A nanobody against a Halomarina universal stress protein

An asparagine on a helix of the universal stress protein from Halomarina sp. BND7 was the focus of this site, hydrogen-bonded by several residues in the third binding loop (CDR3) of the starting nanobody. Around it lay a largely helical surface of acidic side chains and a nonpolar patch.

Target sequence: MYDDILVPTDGSDEVATALTQAFELASTYDATVHALYVVDDNRGSSGLMGINDSDPLEPLQRRGQTAVEDIAKNARDVGVSVTTAVRRQTPHEGIRIYADERDVDLIVMSSRGNSGISRALFGSVTERVLRTTERPVLVVSRTNAIEASE

Starting nanobody: QVQLVETGGGLVQAGGSLRLSCAASGSIDSYPIMGWFRQAPGKEREFVATILLGGSLTYYADSVKGRFTISRDNGKNMVYLQMHSLKPEDTAIYYCAARRLTGAGRGGGFDYWGQGTQVTVSS

The two are predicted to dock like this:
Amino acid sequence: MYDDILVPTDGSDEVATALTQAFELASTYDATVHALYVVDDNRGSSGLMGINDSDPLEPLQRRGQTAVEDIAKNARDVGVSVTTAVRRQTPHEGIRIYADERDVDLIVMSSRGNSGISRALFGSVTERVLRTTERPVLVVSRTNAIEASE
Amino acid sequence: QVQLVETGGGLVQAGGSLRLSCAASGSIDSYPIMGWFRQAPGKEREFVATILLGGSLTYYADSVKGRFTISRDNGKNMVYLQMHSLKPEDTAIYYCAARRLTGAGRGGGFDYWGQGTQVTVSS
């Protein structure tokens, strides 16, 4: 029985297959999908020279908020309840912490990272989540999508 | 780049049935939400039904629930709208449309539309 299903997103199209699976499960079990964007707080360093008193992670936060809100809007067209969140953390830790805070029943992730091409079985964030969470994780392959586009 | 082509429209008496078909081609993997909309003369285009391209998740406007069924053909990128118990108020041009799960669509909605097929229900 699933009540809460977590789908982490990096704002790219790579998450679409994971979202499809999560939406099917959410409809089946009348669950809520949690669309989570994690702003990697190691990326907001001094490289943002010339940004005065502004938060160096704010542009990423805004991008993440837009990404999860778009998912929630799109989900309304298929009748799936989506709640959104943005967190500032190392990505795999942000996912783990959010899952624990909300007591999610399932984490649904893509097998590939944001590169779309992987020589490892999993993207680095997915691999680290698998190693650090005790919660069920469904990893969705995109291999069939690549074959269909050829 | 997605192309959508509707077929199956026509004239039918009230109480009758009709099945619309939508053939999708192109880069449809990025547009897993497909659906049907309709526009009657002098009215705004309105939502009819959607299906998520995984096959089991469907969603309907209240005005068509129990009368219309959206479905897909596995592996053929075909989406169908089976219409039963048709009423004169179902008369409209029916459009097939596709949208993304992520990101905003163009115009904040469905990105790709077919040319439409006319359904006319006589009383």

Numbering is sequential along each chain and follows no antibody scheme. The asparagine was target N74, the acidic residues included D13, E24, D70 and D77, and the patch formed by F23 and V78 met the nanobody's CDR2. All structures and binding effects were computed rather than measured, and they may be mistaken. Each step made one or more swaps in the parent, meaning the best design up to that point.

Step 1. The R100D variant was predicted to be a greatly impaired binder. In the parent, R100 of CDR3 formed a salt bridge with target D13, and its backbone hydrogen-bonded to target N74. The variant could not be placed reliably on the target. A short acidic side chain may have been a poor fit so near D13, though this swap alone could not separate the effects of charge and shape.

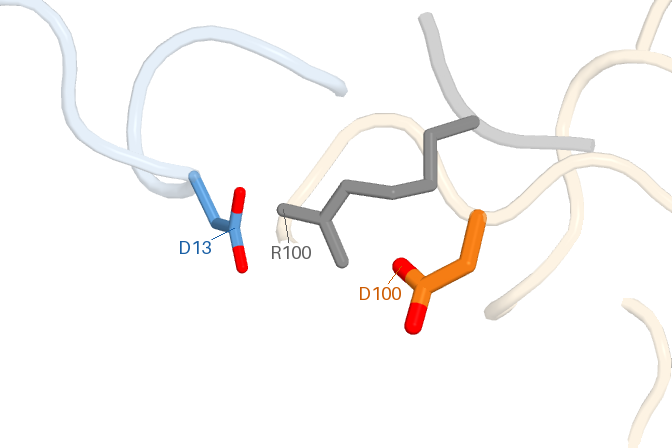
R100D laid onto the parent's pose near target D13, with the old side chain in gray, the new one in orange and the target residue in blue. Throughout, dashed lines are the polar contacts of just the one model drawn; only those that persist from model to model count as bonds in the text.

Step 2. Following L57N, the nanobody was expected to bind less tightly. L57 in CDR2 rested against target F23, S27 and V78, with a backbone hydrogen bond to E24. With asparagine there, no dependable binding arrangement emerged. Asparagine is close to leucine in size, but its amide needs hydrogen-bond partners, which this mostly nonpolar patch probably could not supply.

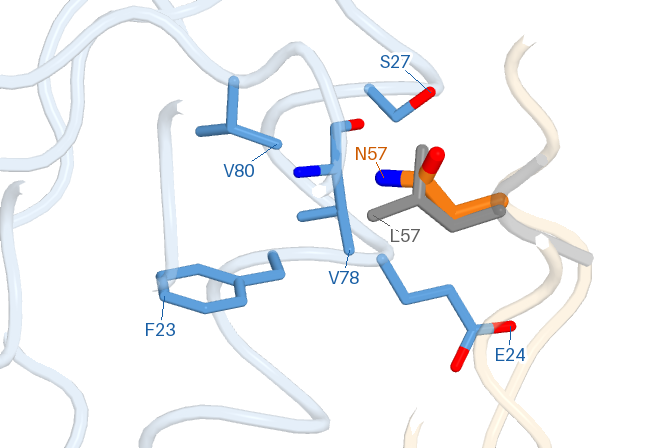
L57N beside target F23, E24, S27, V78 and V80.

Step 3. As a variant of the parent, L57Y was modelled as a much weaker binder. The leucine's fit against target F23 and V78 gave way to an uncertain complex. Tyrosine offers ample nonpolar surface, but its ring is longer, rigid and tipped with a hydroxyl. Together, the two swaps suggested that the patch selected for shape as well as hydrophobicity, and L57 stayed.

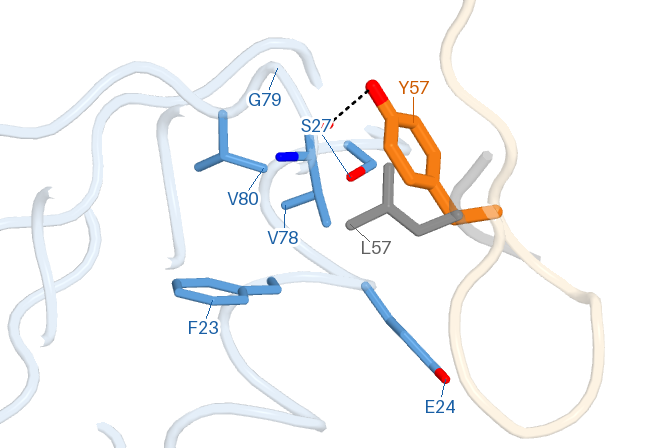
L57Y beside target F23, E24, S27 and V78 to V80.

Step 4. With R100E, predicted affinity was roughly maintained. The glutamate held no lasting contact, giving up the arginine's bonds to target D13 and N74, but binder R106 took over the salt bridge to D13. A backbone hydrogen bond to N74 passed from binder L101 to T102, L101 replaced R99 in packing against N74, and T102 left target I71. This rearrangement apparently made up for the loss, so negative charge alone could not explain step 1. The parent was kept.

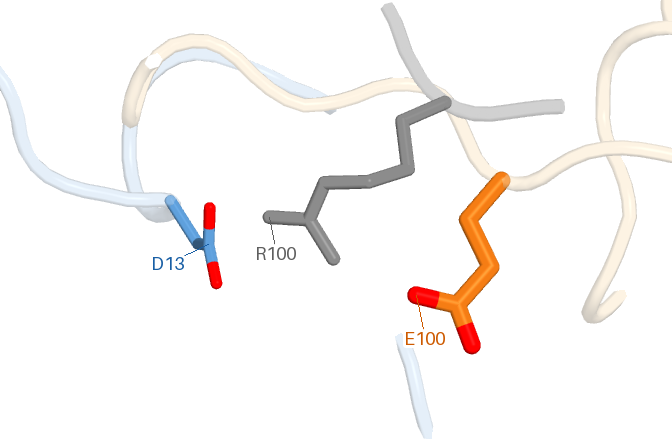
R100E near target D13.

Step 5. F110L, compared with the parent, produced looser computed binding. F110 in CDR3 had lain against target D77, the same residue that paired with binder R99. The leucine variant had no well-defined position on the target. The broad, flat ring may have covered D77 or supported the loop in a way that a smaller, branched side chain could not.

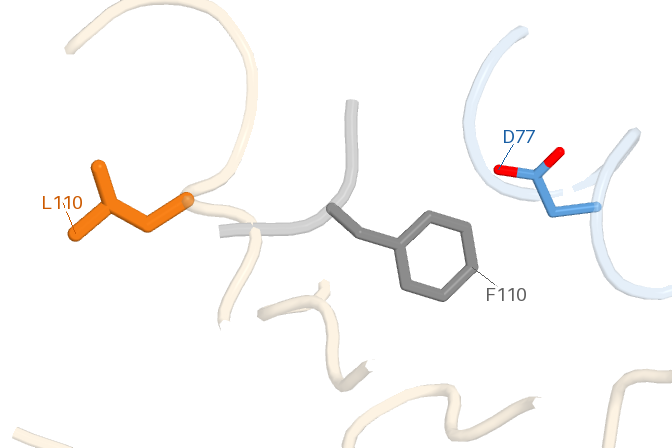
F110L laid onto the parent's pose beside target D77.

Step 6. When T102A was made, the nanobody was predicted to bind better. The CDR3 threonine had hydrogen-bonded to target D13 and packed against I71, whereas the alanine bonded to N74 through its backbone. Binder L101 exchanged its hydrogen bond to N74 for packing, R99 lost its hold on N74, and the backbone of G107 gained a bond to target D70. The smaller side chain plausibly let the main chain settle more favorably along the helix. This variant became the parent.

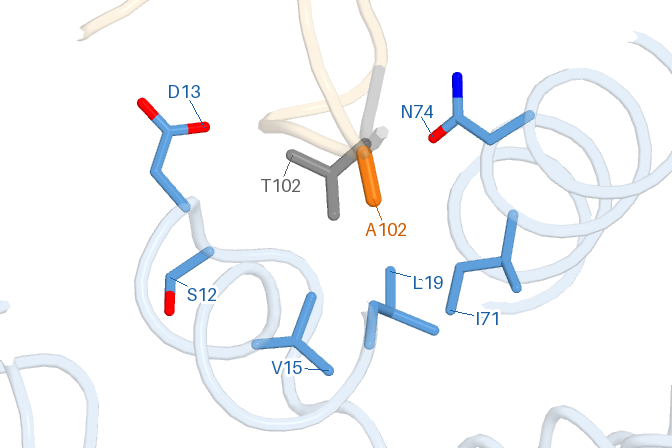
T102A among target S12, D13, V15, L19, I71 and N74.

Step 7. For Y59F, the computed verdict was a severely impaired binder. Y59 in CDR2 had covered target V78 and G79, and without its hydroxyl the complex could not be modelled with confidence. The contacts did not explain so large a loss, since the ring remained and the hydroxyl had shown no hydrogen bond to the target.

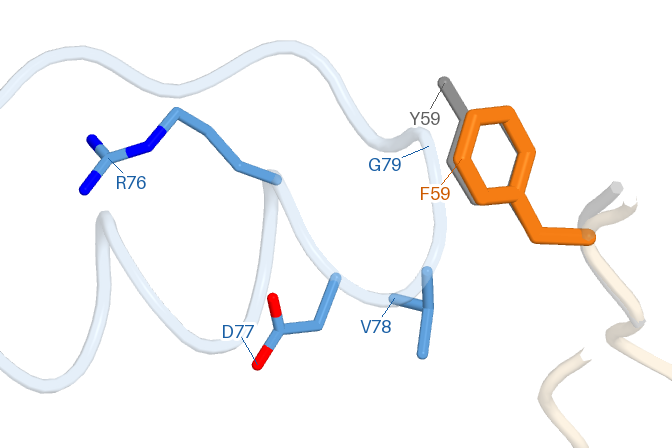
Y59F beside target R76, D77, V78 and G79.

Step 8. Following G54H, binding was expected to be less tight. G54 in CDR2 had no stable contact with the target, and the histidine only grazed target E24. Binder R99 regained its hydrogen bond to target N74, so the contacts offered no clear reason for the decline. The cost may have arisen within the loop, where glycine permits backbone angles that other residues resist.

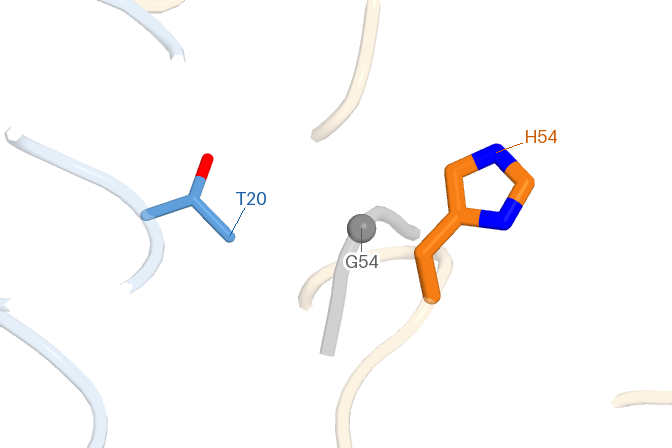
G54H near target T20.

Step 9. G105I gave a far weaker binder than the parent in the prediction. G105 in CDR3 had brushed target G11, T66 and D70, while the isoleucine variant found no convincing placement. Where a loop passes this close to a surface, a bulky, beta-branched side chain could either collide with the target or force the backbone out of shape.

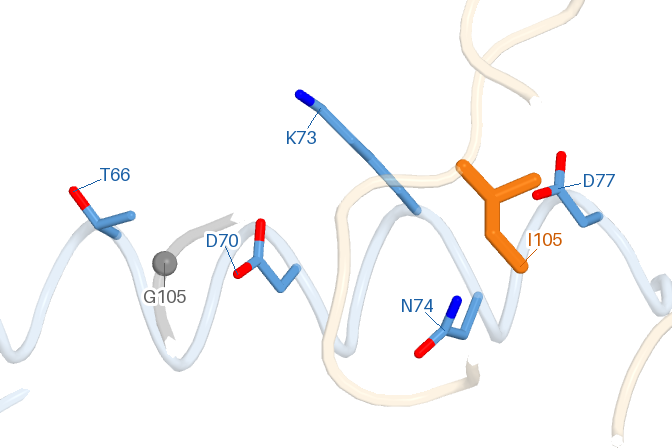
G105I laid onto the parent's pose near target T66, D70, K73, N74 and D77.

Step 10. With Y59E, predicted affinity worsened sharply. The ring that had lain over target V78 and G79 was gone, and the binding mode became uncertain. Glutamate would also have brought negative charge toward target D77. Since phenylalanine had fared badly too, the position seemed to need the whole tyrosine, ring and hydroxyl together.

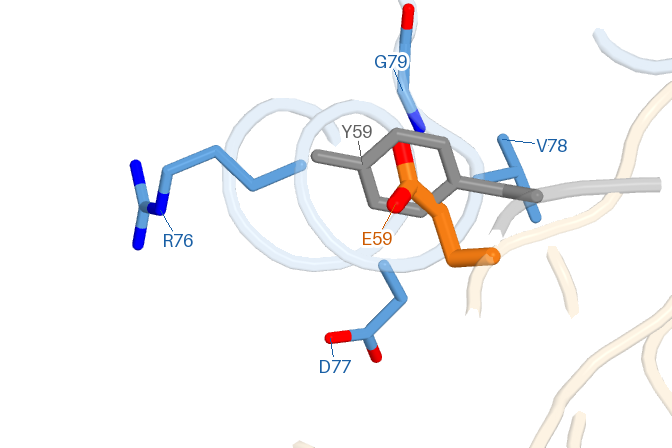
Y59E beside target R76, D77, V78 and G79.

Step 11. R100N, set against the parent, produced much looser modelled binding. The arginine still bridged to target D13 and bonded through its backbone to N74, but the variant yielded no trustworthy complex. Loss of positive charge was an incomplete explanation, because glutamate had been tolerated, albeit in the earlier parent. Aspartate and asparagine both hold a polar group close to the backbone, which may have disturbed CDR3 where the longer side chains did not.

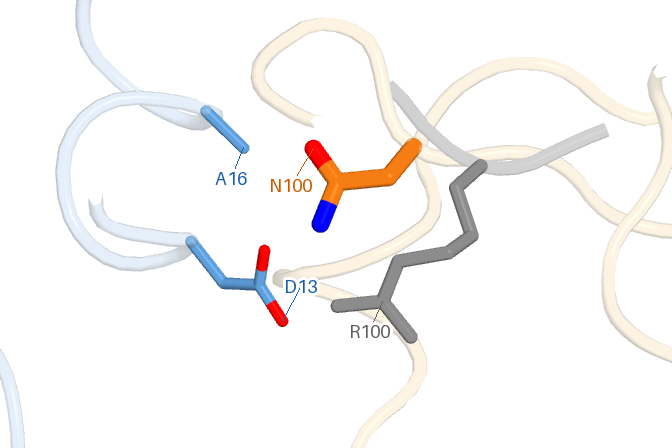
R100N near target D13 and A16.

Step 12. When G107S was made, the nanobody was predicted to bind worse. The backbone of G107 in CDR3 had hydrogen-bonded to target D70 since step 6, and serine kept only a glancing contact with that residue. Even a small side chain may have turned the main chain away from the carboxylate, and the new hydroxyl supplied no replacement bond.

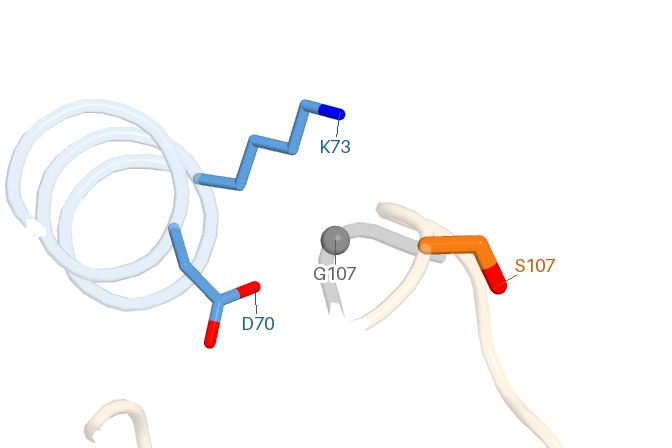
G107S beside target D70 and K73.

Step 13. The T50S+G55E variant was computed to be a greatly impaired binder. In the parent's CDR2, T50 hydrogen-bonded to the backbone of target D77, and G55 lightly touched target E24. The variant's position on the target was unresolved. Serine kept the hydroxyl but lacked the methyl that may have oriented it, while glutamate put one acid near another. Either swap, or both, could have been responsible.

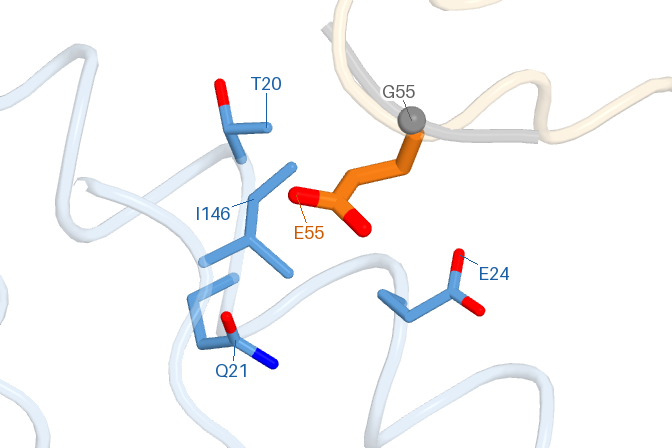
G55E near target T20, Q21, E24 and I146.

Step 14. Following T50E, the nanobody was expected to bind far less tightly. No reliable complex remained to compare with the threonine's bond to the backbone of target D77. A hydroxyl can donate a hydrogen bond to a backbone carbonyl, whereas a charged carboxylate cannot. The longer glutamate may also have crowded the site or been repelled by D77.

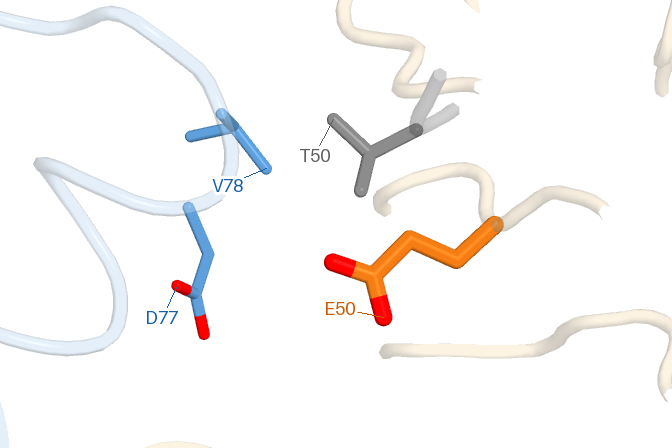
T50E beside target D77 and V78.

Step 15. As a variant of the parent, Y31L+G103L was a stronger predicted binder. Position 31 in CDR1 made no persistent contact with either side chain. In CDR3, G103 had skimmed target G11, S12, D13 and D70, and the leucine now packed against A16. Binder R99 recovered its hydrogen bond to target N74, while R100 lost its salt bridge to D13 and L101 came away from L19 and F23. The new nonpolar contact may have helped to offset these losses, but neither swap was tested alone. Both were carried forward.

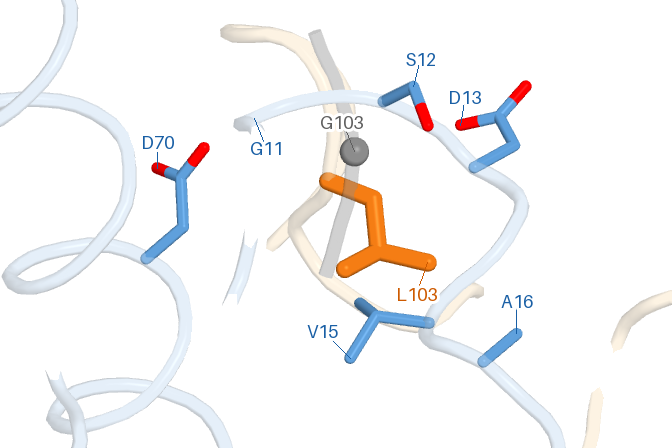
G103L among target G11, S12, D13, V15, A16 and D70.

Step 16. With G105S, computed affinity fell steeply. In the new parent, the backbone of G105 hydrogen-bonded to target D70, whereas the serine variant could not be confidently positioned. A small polar residue had now fared as poorly as a large nonpolar one. This suggested that the loop needed glycine itself, for its backbone freedom or for the close approach it allowed.

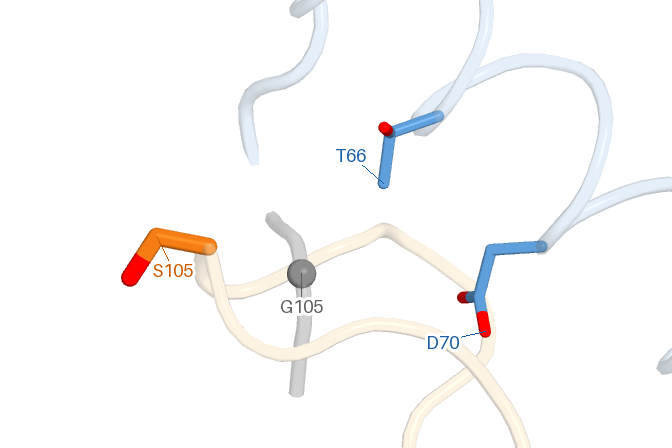
G105S beside target T66 and D70.

Step 17. P32F, compared with the parent, produced tighter predicted binding. Neither proline nor phenylalanine at this CDR1 position engaged the target steadily. The neighboring L31, however, now packed against target A16, a contact that binder L101 gave up. The benefit was therefore probably indirect, perhaps because releasing the proline's constraint let CDR1 bring L31 to the surface. This variant became the parent.

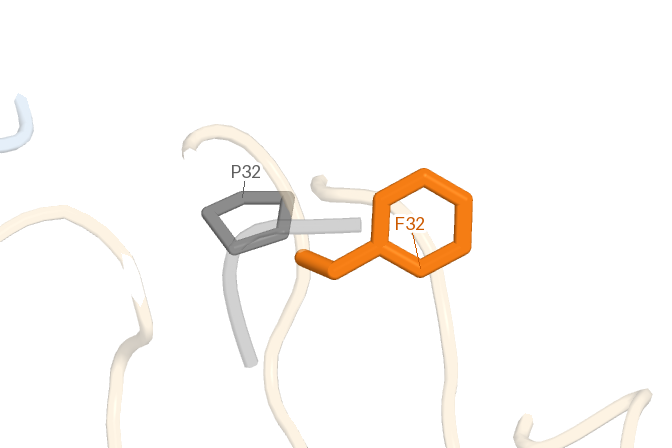
P32F, with no target residue near enough to be drawn.

Step 18. When L52F+A104S was made, the nanobody was predicted to bind much worse. In CDR2, L52 had rested on target T20, whereas the phenylalanine lay against F23 and V78. In CDR3, A104 had only brushed target G11, D13 and D70, while the serine hydrogen-bonded to D13 and, through its backbone, to D70. The nanobody shifted, bringing its F32 onto F23 and V78 as well, and it lost the packing of L31 on A16 and the hydrogen bonds from T50 to D77 and S56 to E24. The new contacts apparently did not repay those lost, although the two swaps could not be judged separately. Neither was kept.

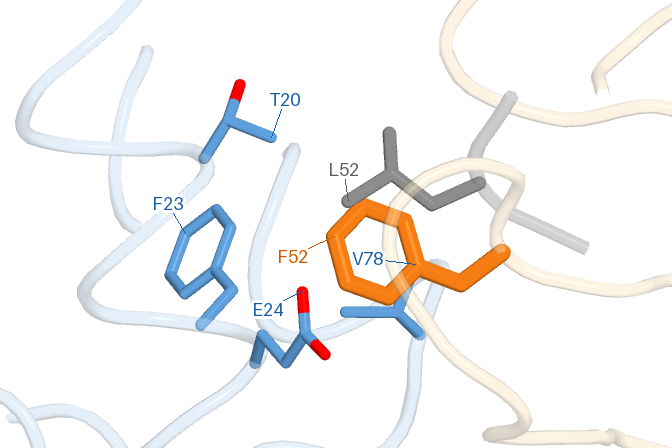
L52F beside target T20, F23, E24 and V78.

The best design was the one from step 17, carrying Y31L+P32F+T102A+G103L. It was predicted to bind far better than the starting nanobody, and its interface was modelled with confidence.

Final nanobody: QVQLVETGGGLVQAGGSLRLSCAASGSIDSLFIMGWFRQAPGKEREFVATILLGGSLTYYADSVKGRFTISRDNGKNMVYLQMHSLKPEDTAIYYCAARRLALAGRGGGFDYWGQGTQVTVSS

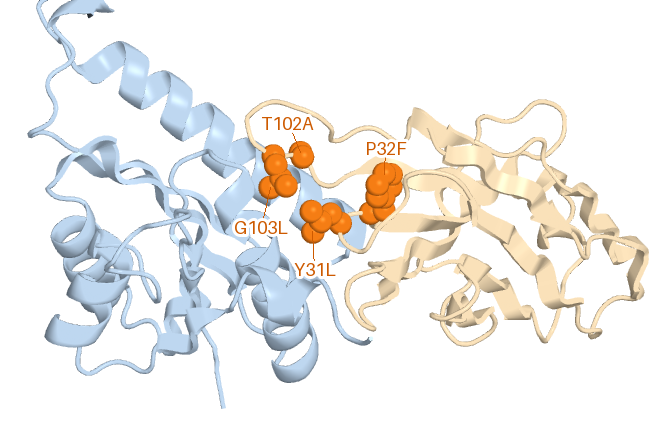
The final complex, with the target in pale blue, the nanobody in pale orange and the side chains that differ from the start as orange spheres.

For this target, the predictions favored a CDR2 with leucine at 57 against target F23 and V78, tyrosine at 59 over V78 and G79, and threonine at 50 bonded to the backbone of D77. Binder L52 on target T20 and S56 on E24 completed that face. In CDR1, they favored I33 against target V78 and L31 against A16, with phenylalanine in place of proline at 32.

In CDR3, the favored design held target N74 and D77 with R99, packed L101 against N74, and paired R106 with D13. Small residues appeared to let the backbone itself bind, with alanine at 102 reaching N74 and glycine at 105 reaching D70, while position 103 had room for leucine. The predictions argued against adding side chains at binder glycines 54, 105 and 107, placing aspartate or asparagine at 100 or glutamate at 50, and replacing L57, Y59 or F110. They also disfavored new contacts won by shifting the nanobody off its existing ones.